Edits to a minibinder against a Pasteurellaceae pseudouridine synthase

The binder covers a surface of beta strands and adjoining loops on its target, a pseudouridine synthase from Pasteurellaceae (the sequence may be a single domain of it). All structures and outcomes here are computed, and none has been confirmed by experiment.

Target sequence: MKKYLSLIMALLAMNAIANTVMPVTPSAPIIYLSTVDTSGNILKSLNTTIYSVSNAKLNLCWEVAGMPLSAQNNVVEVMTGPERFTVIGDNNSSVDADKSGKVYTIKQVAAPAINNEFIRRCWKFDKNDPLGEYKLDVDVNGVSFPTRTFTLIK

Starting binder, 64 residues: MRPMYEVWVFYEGEVIYTSADDPEEILKRVEEEIRKRGYDGETIRIESNNPELKEELEEYLRRR

Modelled complex:
């Protein structure tokens, strides 16, 4: 982005005279995973990764931002459960389980960029899903994010 | 576990967010929200995690 190059050049010009202005680093890609309340008309993150399967108004959502995106993007999710579980696909995803039924690879080849700014996916769980700790690994267009965890409770 | 469909309706700095696990249900809910608020179709912008859902809503706006 031209903006951060311009800022860096300006900071370099000032280094000989003033205290170093803290450099503005370019945005790095980030992932945010959170339980979301779906009961309103407003996107409401609960800022937690605890998901009560007894609450039918919840989704579990991840969002990736701070990276270049196309109109259609490649997304790979690897979901690891505490026990065998089931992932239901949709028309935009391929879903592959390992032999144990505990690890699923979920791929989208045409994930849209929302507002040209972010990619996100939401999952709904219910009482048929095993309780415990899950792991989520997300890759967007070849960029892999750190493993995140979430926990299903009663 | 099952995937959720999501729609954002942007109108003059306002954002309405809706999600559902059924694409027909989310279309009906979003169309109702637009109708209730009297939004002008020329300034509405639709985003969705599903391209077909976005296209259907954009067609709805063209028909109004």
């Amino acid at each position: 982005m031209k903006k951060y190059l311009s800022l860096i050049m300006a900071l370099l010009a000032m280094n000989a005279i003033a205290n170093t202005v803290m450099p503005v680093t370019p945005s790095a890609p980030i992932i945010y995973l959170s339980t979301v309340d779906t009961s309103g008309n407003i996107l409401k993150s609960l800022n937690t990764t605890i998901y009560s399967v007894s609450n039918a108004k919840l989704n579990l959502c991840w969002e990736v931002a701070g990276m270049p995106l196309s109109a259609q993007n490649n997304v790979v999710e690897v979901m690891t459960g505490p026990e065998r579980f089931t992932v239901i696909g949709d028309n935009n995803s391929s879903v592959d389980a390992d032999k144990s039924g505990k690890v699923y690879t979920i791929k989208q080849v045409a994930a849209p960029a929302i507002n040209n700014e972010f990619i996100r996916r939401c999952w709904k769980f219910d009482k048929n899903d095993p309780l415990g700790e899950y792991k989520l690994d997300v890759d967007v267009n070849g960029v892999s994010f750190p493993t995140r965890t979430f926990t299903l409770i009663k | 576990m099952r995937p959720m469909y999501e729609v954002w309706v942007f109108y003059e700095g306002e954002v309405i967010y809706t999600s559902a696990d059924d694409p027909e249900e989310i279309l009906k809910r979003v169309e109702e929200e637009i109708r209730k608020r009297g939004y002008d179709g020329e300034t509405i912008r639709i985003e969705s995690n599903n391209p077909e859902l976005k296209e259907e809503l954009e067609e709805y706006l063209r028909r109004r």

The binder's first strand and the loop after it lie between target segments T86–I88 and C122–K124, making backbone hydrogen bonds to both. Its second strand faces target R120 and I114, its third meets the N41–L43 loop, and its fourth reaches N115. Each candidate edits the baseline, the best design so far, and is compared with it.

Candidate 1 is R2K/M4I. Binder R2, in the first strand, rests on target I88 and K124 and forms a salt bridge with D126, while M4, in the following loop, lies against target N59, C122 and K124. The pair is computed to be favorable and becomes the baseline. K2 gives up the salt bridge, I4 adds contact with target W123, and both keep their backbone hydrogen bonds. A branched isoleucine may steady the backbone better than a flexible methionine, but neither edit is tested alone.

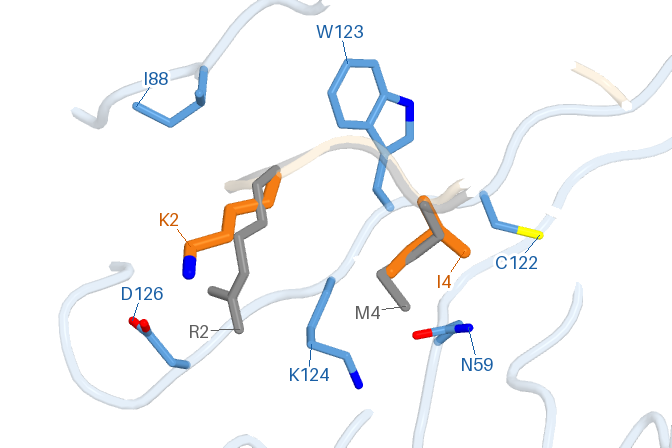
R2K and M4I near target N59, I88, C122–K124 and D126, with old side chains in gray, new ones in orange and target residues in blue. The close-ups each come from a single predicted structure, whose polar contacts are dashed; the description keeps to bonds found in a majority of the models.

Candidate 2 is W8Y/S48A. Binder W8, in the second strand, sits against target I114, F118 and R120, and S48, in the fourth, only grazes target P112 and I114. The prediction is essentially unchanged, so the baseline stays. Y8 keeps the contacts with I114 and F118 and hydrogen-bonds to R120, while A48 remains marginal. A smaller aromatic ring seems to fit here, with no evident gain from the new bond.

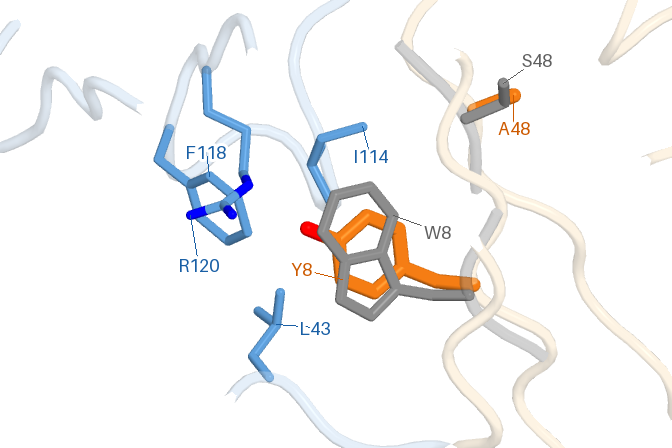
W8Y and S48A with target L43, I114, F118 and R120.

Candidate 3 is I4M/R45T. Binder I4 contacts target N59 and C122–K124, and R45, in the fourth strand, hydrogen-bonds to target N115. This candidate comes out behind in the prediction and is dropped. M4 touches the same residues as I4, including W123, so that contact alone is unlikely to explain candidate 1. The short T45 has no steady partner. Elsewhere, binder S19 gains a hydrogen bond to target N59, and binder N50 loses one to target N91. Losing arginine's reach is a plausible cost, though the return to methionine may contribute.

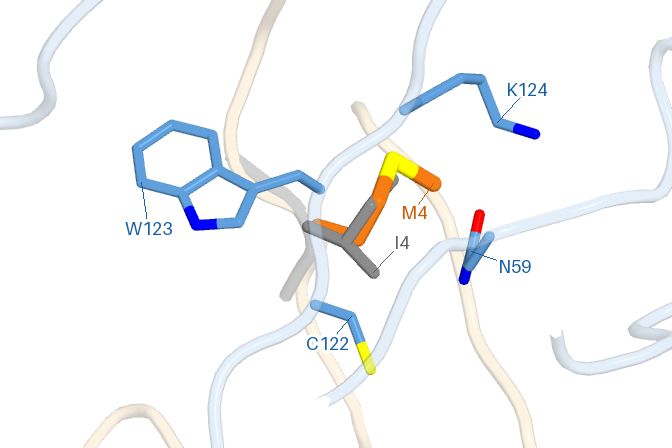
I4M beside target N59, C122, W123 and K124.

Candidate 4 is I4V/E52R. It shortens the binder side chain lying against target N59 and C122–K124, and reverses the charge of E52, which hydrogen-bonds to target N91 from the second helix. The model finds it about level with the baseline, which is retained. V4 preserves isoleucine's contacts, R52 merely brushes N91, and binder D21 now rests on target K124. Valine appears sufficient, and the bond from E52 looks dispensable.

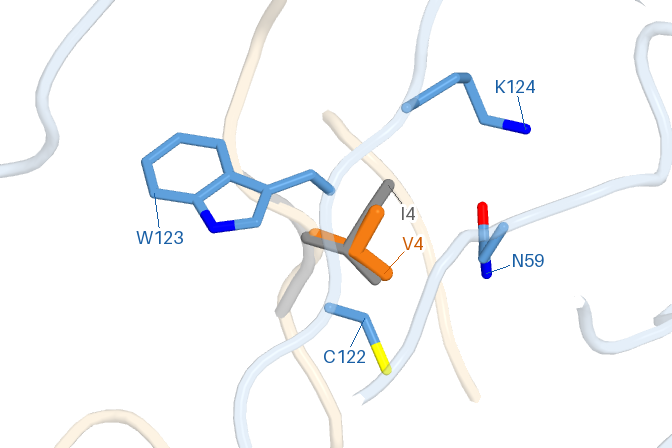
I4V against target N59 and C122–K124.

Candidate 5 is F10L/I16L. Binder F10, in the second strand, just reaches target N115, and I16, in the third, leans on target N41. Predicted binding hardly moves, and neither edit is kept. Neither leucine holds a steady contact with the target, which suggests that these peripheral contacts contribute little.

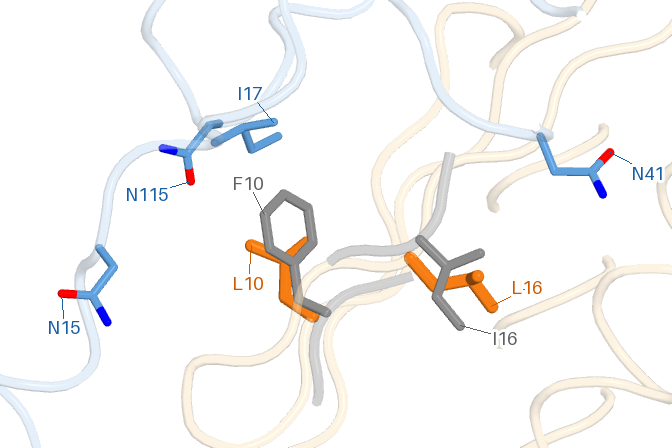
F10L and I16L with target N15, I17, N41 and N115.

Candidate 6 is F10D/S48K. Both binder residues are at the fringe, F10 near target N115 and S48 near target P112 and I114. The pair is predicted to destabilize the complex severely and is discarded. Neither new residue engages the target steadily, and binder N50 loses its bond to target N91. These small changes in contact do not explain so large a drop. Charges in these strands may disturb the binder's own fold, particularly since aspartate suits strands poorly.

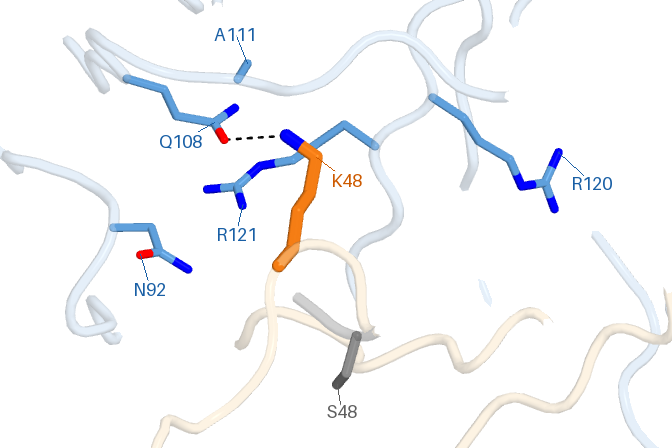
S48K, with the old binder laid onto the new pose, shown with target N92, Q108, A111, R120 and R121.

Candidate 7 is M1W/E47V. Binder M1 nestles among target M79, F85, V87, W123 and F125, and its backbone bonds to T86 and I88. E47, in the binder's fourth strand, lies on target I114 and N115 and hydrogen-bonds to the N115 backbone. By the model, this candidate is far less likely to bind, and it is set aside. No reliable pose emerges, so new contacts cannot be read. Tryptophan may be too bulky for the hydrophobic pocket, and valine cannot make glutamate's side-chain bond. Either could be responsible.

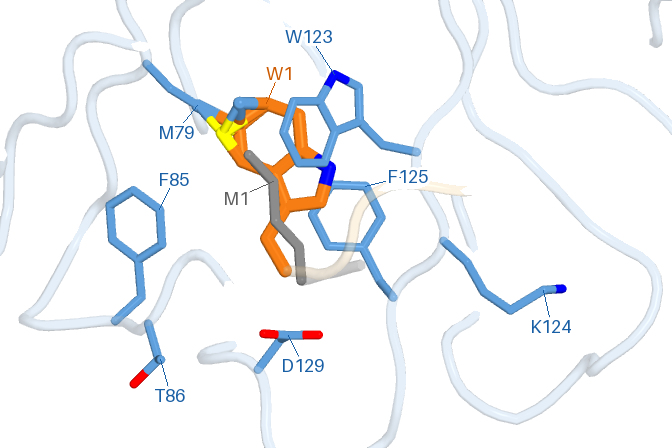
M1W with target M79, F85, T86, W123–F125 and D129.

Candidate 8 is M1H/D21V. Binder M1 occupies that same pocket, whereas D21, in a loop, only skims target K124. The result is computed to be strongly unfavorable, and the baseline stands. The model again cannot place the binder with confidence. A polar histidine is a poor chemical match for the pocket, although replacing a loop aspartate with valine could also upset the binder's shape.

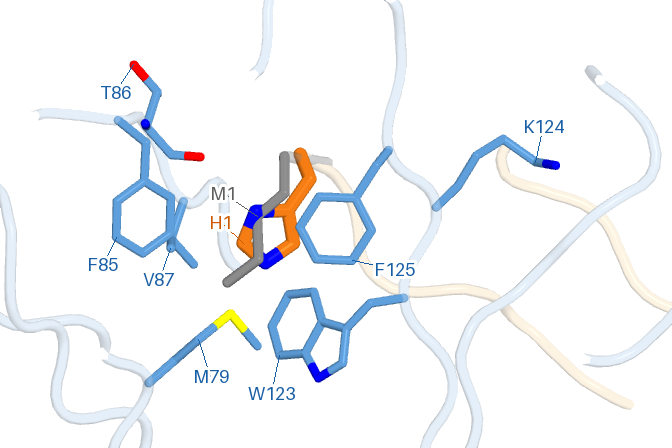
M1H with target M79, F85–V87 and W123–F125.

Candidate 9 is E6T/D21F. Binder E6, in the second strand, lies against target R120 and C122 and forms a salt bridge with R120, while D21 is at the edge near target K124. This design is predicted to bind far worse and is not kept. Its pose is too uncertain to interpret. Threonine cannot supply the salt bridge, a likely cost, but this candidate shares a hydrophobic replacement of D21 with candidate 8, so that position is also suspect.

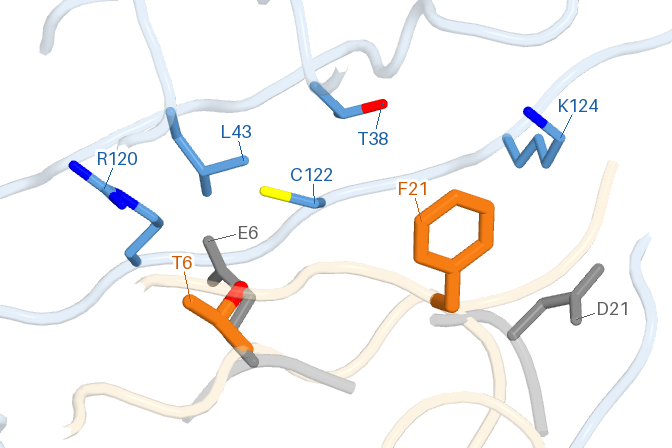
E6T and D21F with target T38, L43, R120, C122 and K124.

Candidate 10 is R45D/N49Y. Binder R45 bonds to target N115, and the loop residue N49 lightly touches target P112, I114 and R120. The candidate falls far behind in the prediction and is dropped. D45 has no steady contact, while Y49 spreads across target P112, I114, F118, I119 and R120. Binder S19 gains a bond to target N59, but binder M1, W8 and E47 lose their links to target F85, F118 and the N115 backbone, respectively. The tyrosine may crowd its neighbors, and, as in candidate 3, the loss of R45 may matter.

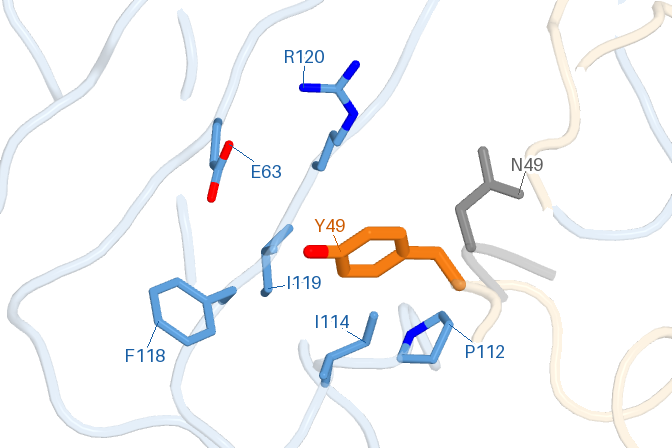
N49Y among target E63, P112, I114 and F118–R120.

Candidate 11 is P3R/Y17F. Binder P3, in the first strand, sits against target I88, D90 and W123. Y17, in the third, covers target I42 and L43 and shares a backbone hydrogen bond with N41. The edits are predicted to destabilize the complex greatly and are not carried forward. R3 gains a salt bridge with target E77 and a backbone bond with I88, but brings its positive charge close to target R121. F17 retains only the L43 contact. Repulsion and a loosened hold on the N41 loop may together outweigh the new bonds.

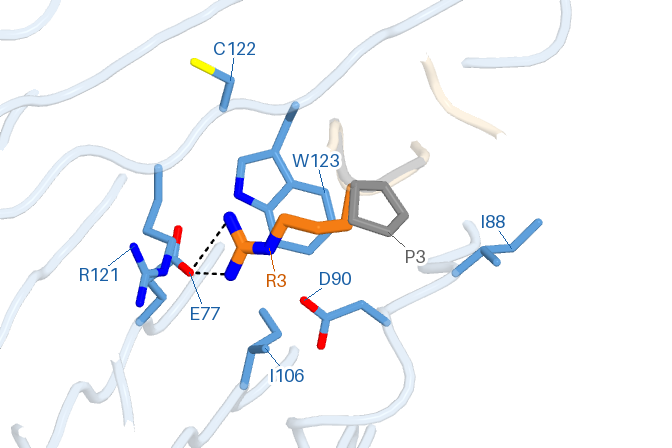
P3R with target E77, I88, D90, I106 and R121–W123.

Candidate 12 is M1F/N50Q. Binder M1 fills the hydrophobic pocket, and N50, in a loop, hydrogen-bonds to target N91. The combination is predicted to bind worse, so the baseline holds. F1 keeps methionine's contacts and also presses on target D129, Y134 and F150. Q50 bonds to target D90 and N92 instead of N91, while binder E47 loses its contact with target I114 and its bond to the N115 backbone. The pocket can evidently hold a phenyl ring in the model, but either larger side chain may shift the binder at a cost elsewhere.

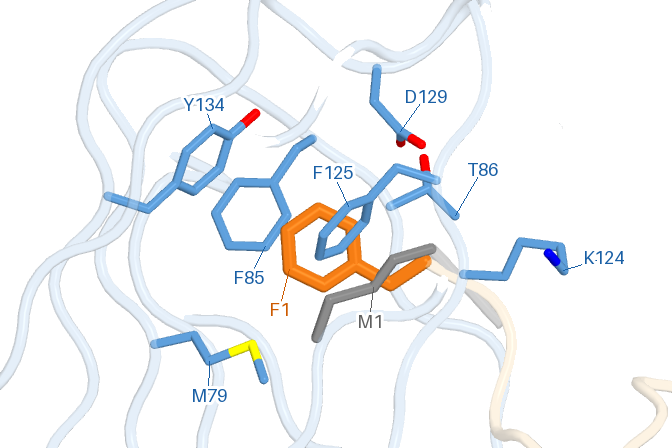
M1F with target M79, F85, T86, K124, F125, D129 and Y134.

Candidate 13 is I16V/E47Q. Binder I16 touches target N41, and E47 lies on target I114 and N115, bonding to the latter's backbone. The computed effect is neutral, and the baseline is unchanged. V16 loses steady contact, as leucine did, while Q47 reproduces glutamate's interactions. Position 47 seems to need hydrogen bonding more than negative charge.

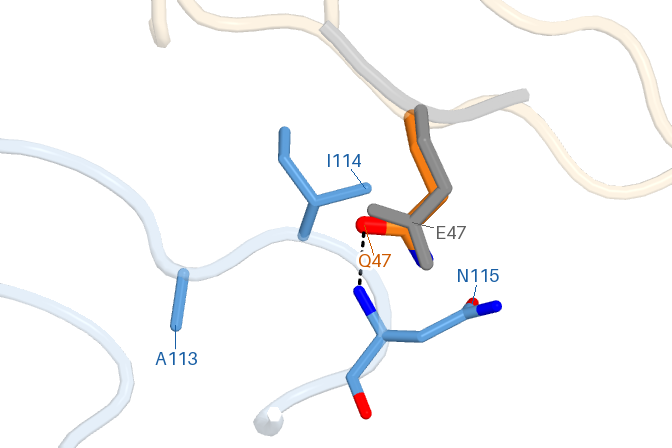
E47Q beside target A113, I114 and N115.

Candidate 14 is I4V/R37F. Binder I4 lies against target N59 and C122–K124, and R37, in the first helix, is only just in reach of target N41. The prediction shows no real difference, and the edits are left behind. V4 again keeps all of isoleucine's contacts, and F37 makes no lasting one. This supports the view that either branched residue serves at position 4.

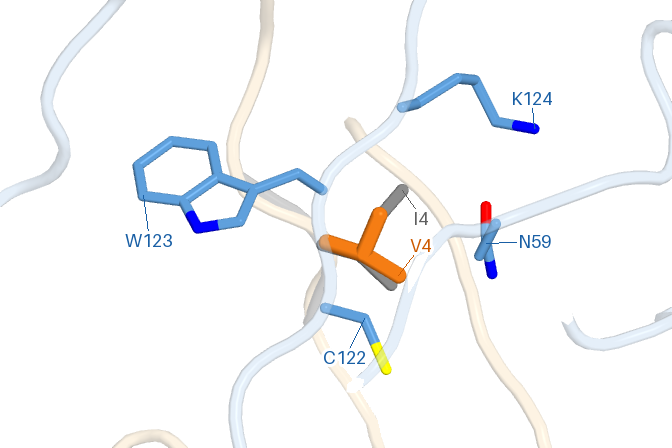
I4V with target N59, C122, W123 and K124.

Candidate 15 is Y5F/E52K. Binder Y5, in the second strand, brushes target D90 and N91, and E52 hydrogen-bonds to N91. By the model, this design is about as likely to bind as the baseline, which stays. F5 settles against D90, while K52 keeps only a faint contact with N91. Neither the tyrosine hydroxyl nor the glutamate's bond appears essential.

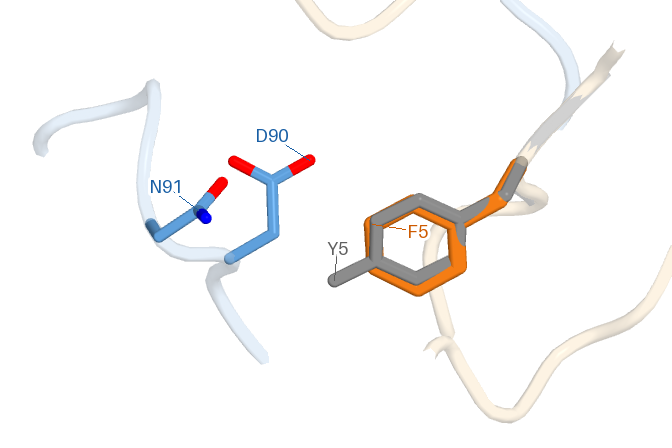
Y5F next to target D90 and N91.

Candidate 16 is F10Y/E52R. Binder F10 grazes target N115, and E52 bonds to target N91. The candidate comes out even in the prediction and is not adopted. Y10 rests on N115 and hydrogen-bonds to it, while R52 nearly loses touch with N91. A gain and a loss could cancel, but the other neutral results at these positions suggest both are small.

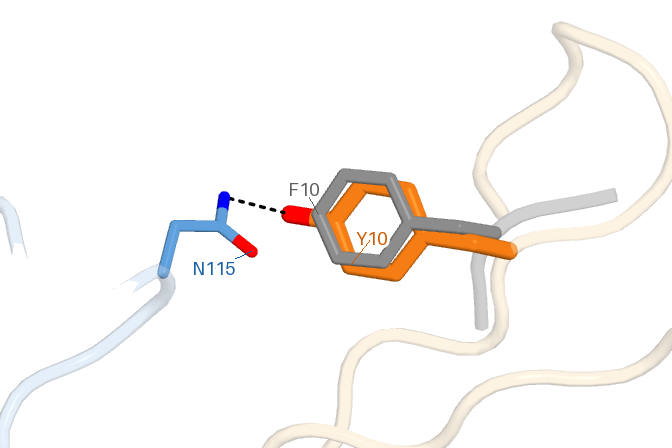
F10Y next to target N115.

Candidate 17 is W8F/S48A. Binder W8 lies against target I114, F118 and R120, with S48 at the margin near target P112 and I114. The pair is predicted to stabilize the complex and becomes the baseline. F8 trades contact with F118 for target L43 while keeping I114 and R120. A48 remains marginal, and binder E6 keeps its salt bridge to R120 but no longer packs against it. Candidate 2 also carried S48A, so phenylalanine accounts for the advantage over that design. A ring without a hydroxyl probably suits the nonpolar patch at L43 and I114 better.

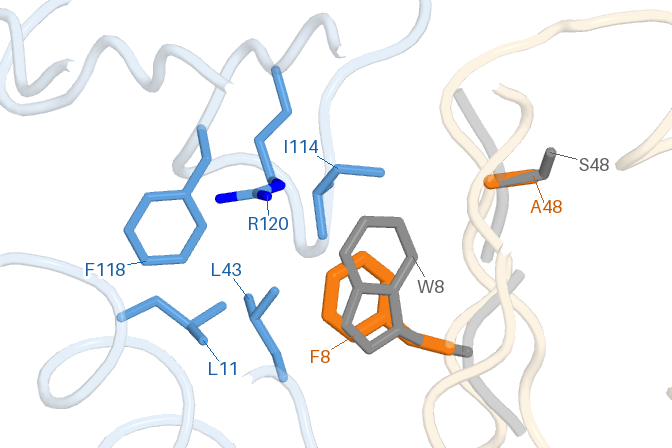
W8F and S48A with target L11, L43, I114, F118 and R120.

The best design overall is candidate 17, which carries R2K/M4I/W8F/S48A. It is predicted to bind far better than the starting design, and its interface is modelled with confidence.

Final binder: MKPIYEVFVFYEGEVIYTSADDPEEILKRVEEEIRKRGYDGETIRIEANNPELKEELEEYLRRR

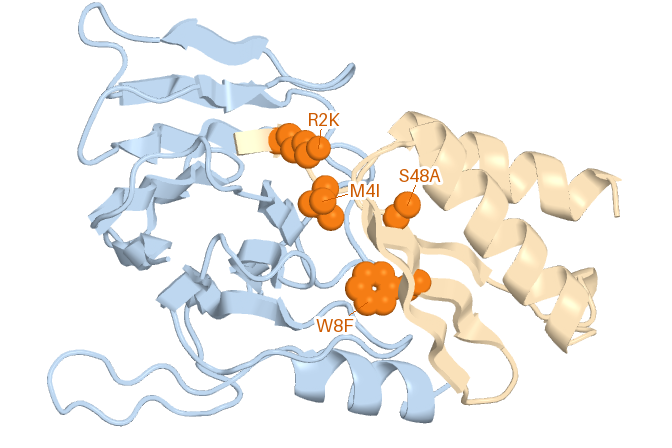
The whole final complex, with the target in pale blue, the binder in pale orange and side chains that differ from the start as orange spheres.

For this target, the predictions favor an N-terminal binder strand that makes backbone bonds to target T86, I88, C122 and K124. They favor methionine at binder position 1, in the pocket formed by target M79, F85, V87, W123 and F125, followed by lysine, proline and then isoleucine or valine. Across the rest of the binder, they favor glutamate at 6 against target R120, phenylalanine at 8 against L43 and I114, and tyrosine at 17 on the N41 loop. Arginine at 45 and glutamate or glutamine at 47 supply hydrogen bonds to target N115. Binder positions 5, 10, 16, 37 and 52 tolerate the changes seen in the neutral candidates, with no computed gain.

The predictions argue against rings at binder position 1, arginine at 3 near target R121, aspartate at 10, lysine at 48, hydrophobic residues at 21, a bulky ring at 49, and removal of E6 or R45. Each warning comes from paired edits, so the individual causes remain inferred. Extra contacts are not enough in themselves, as the candidates that add them while disturbing existing ones come out behind in the prediction.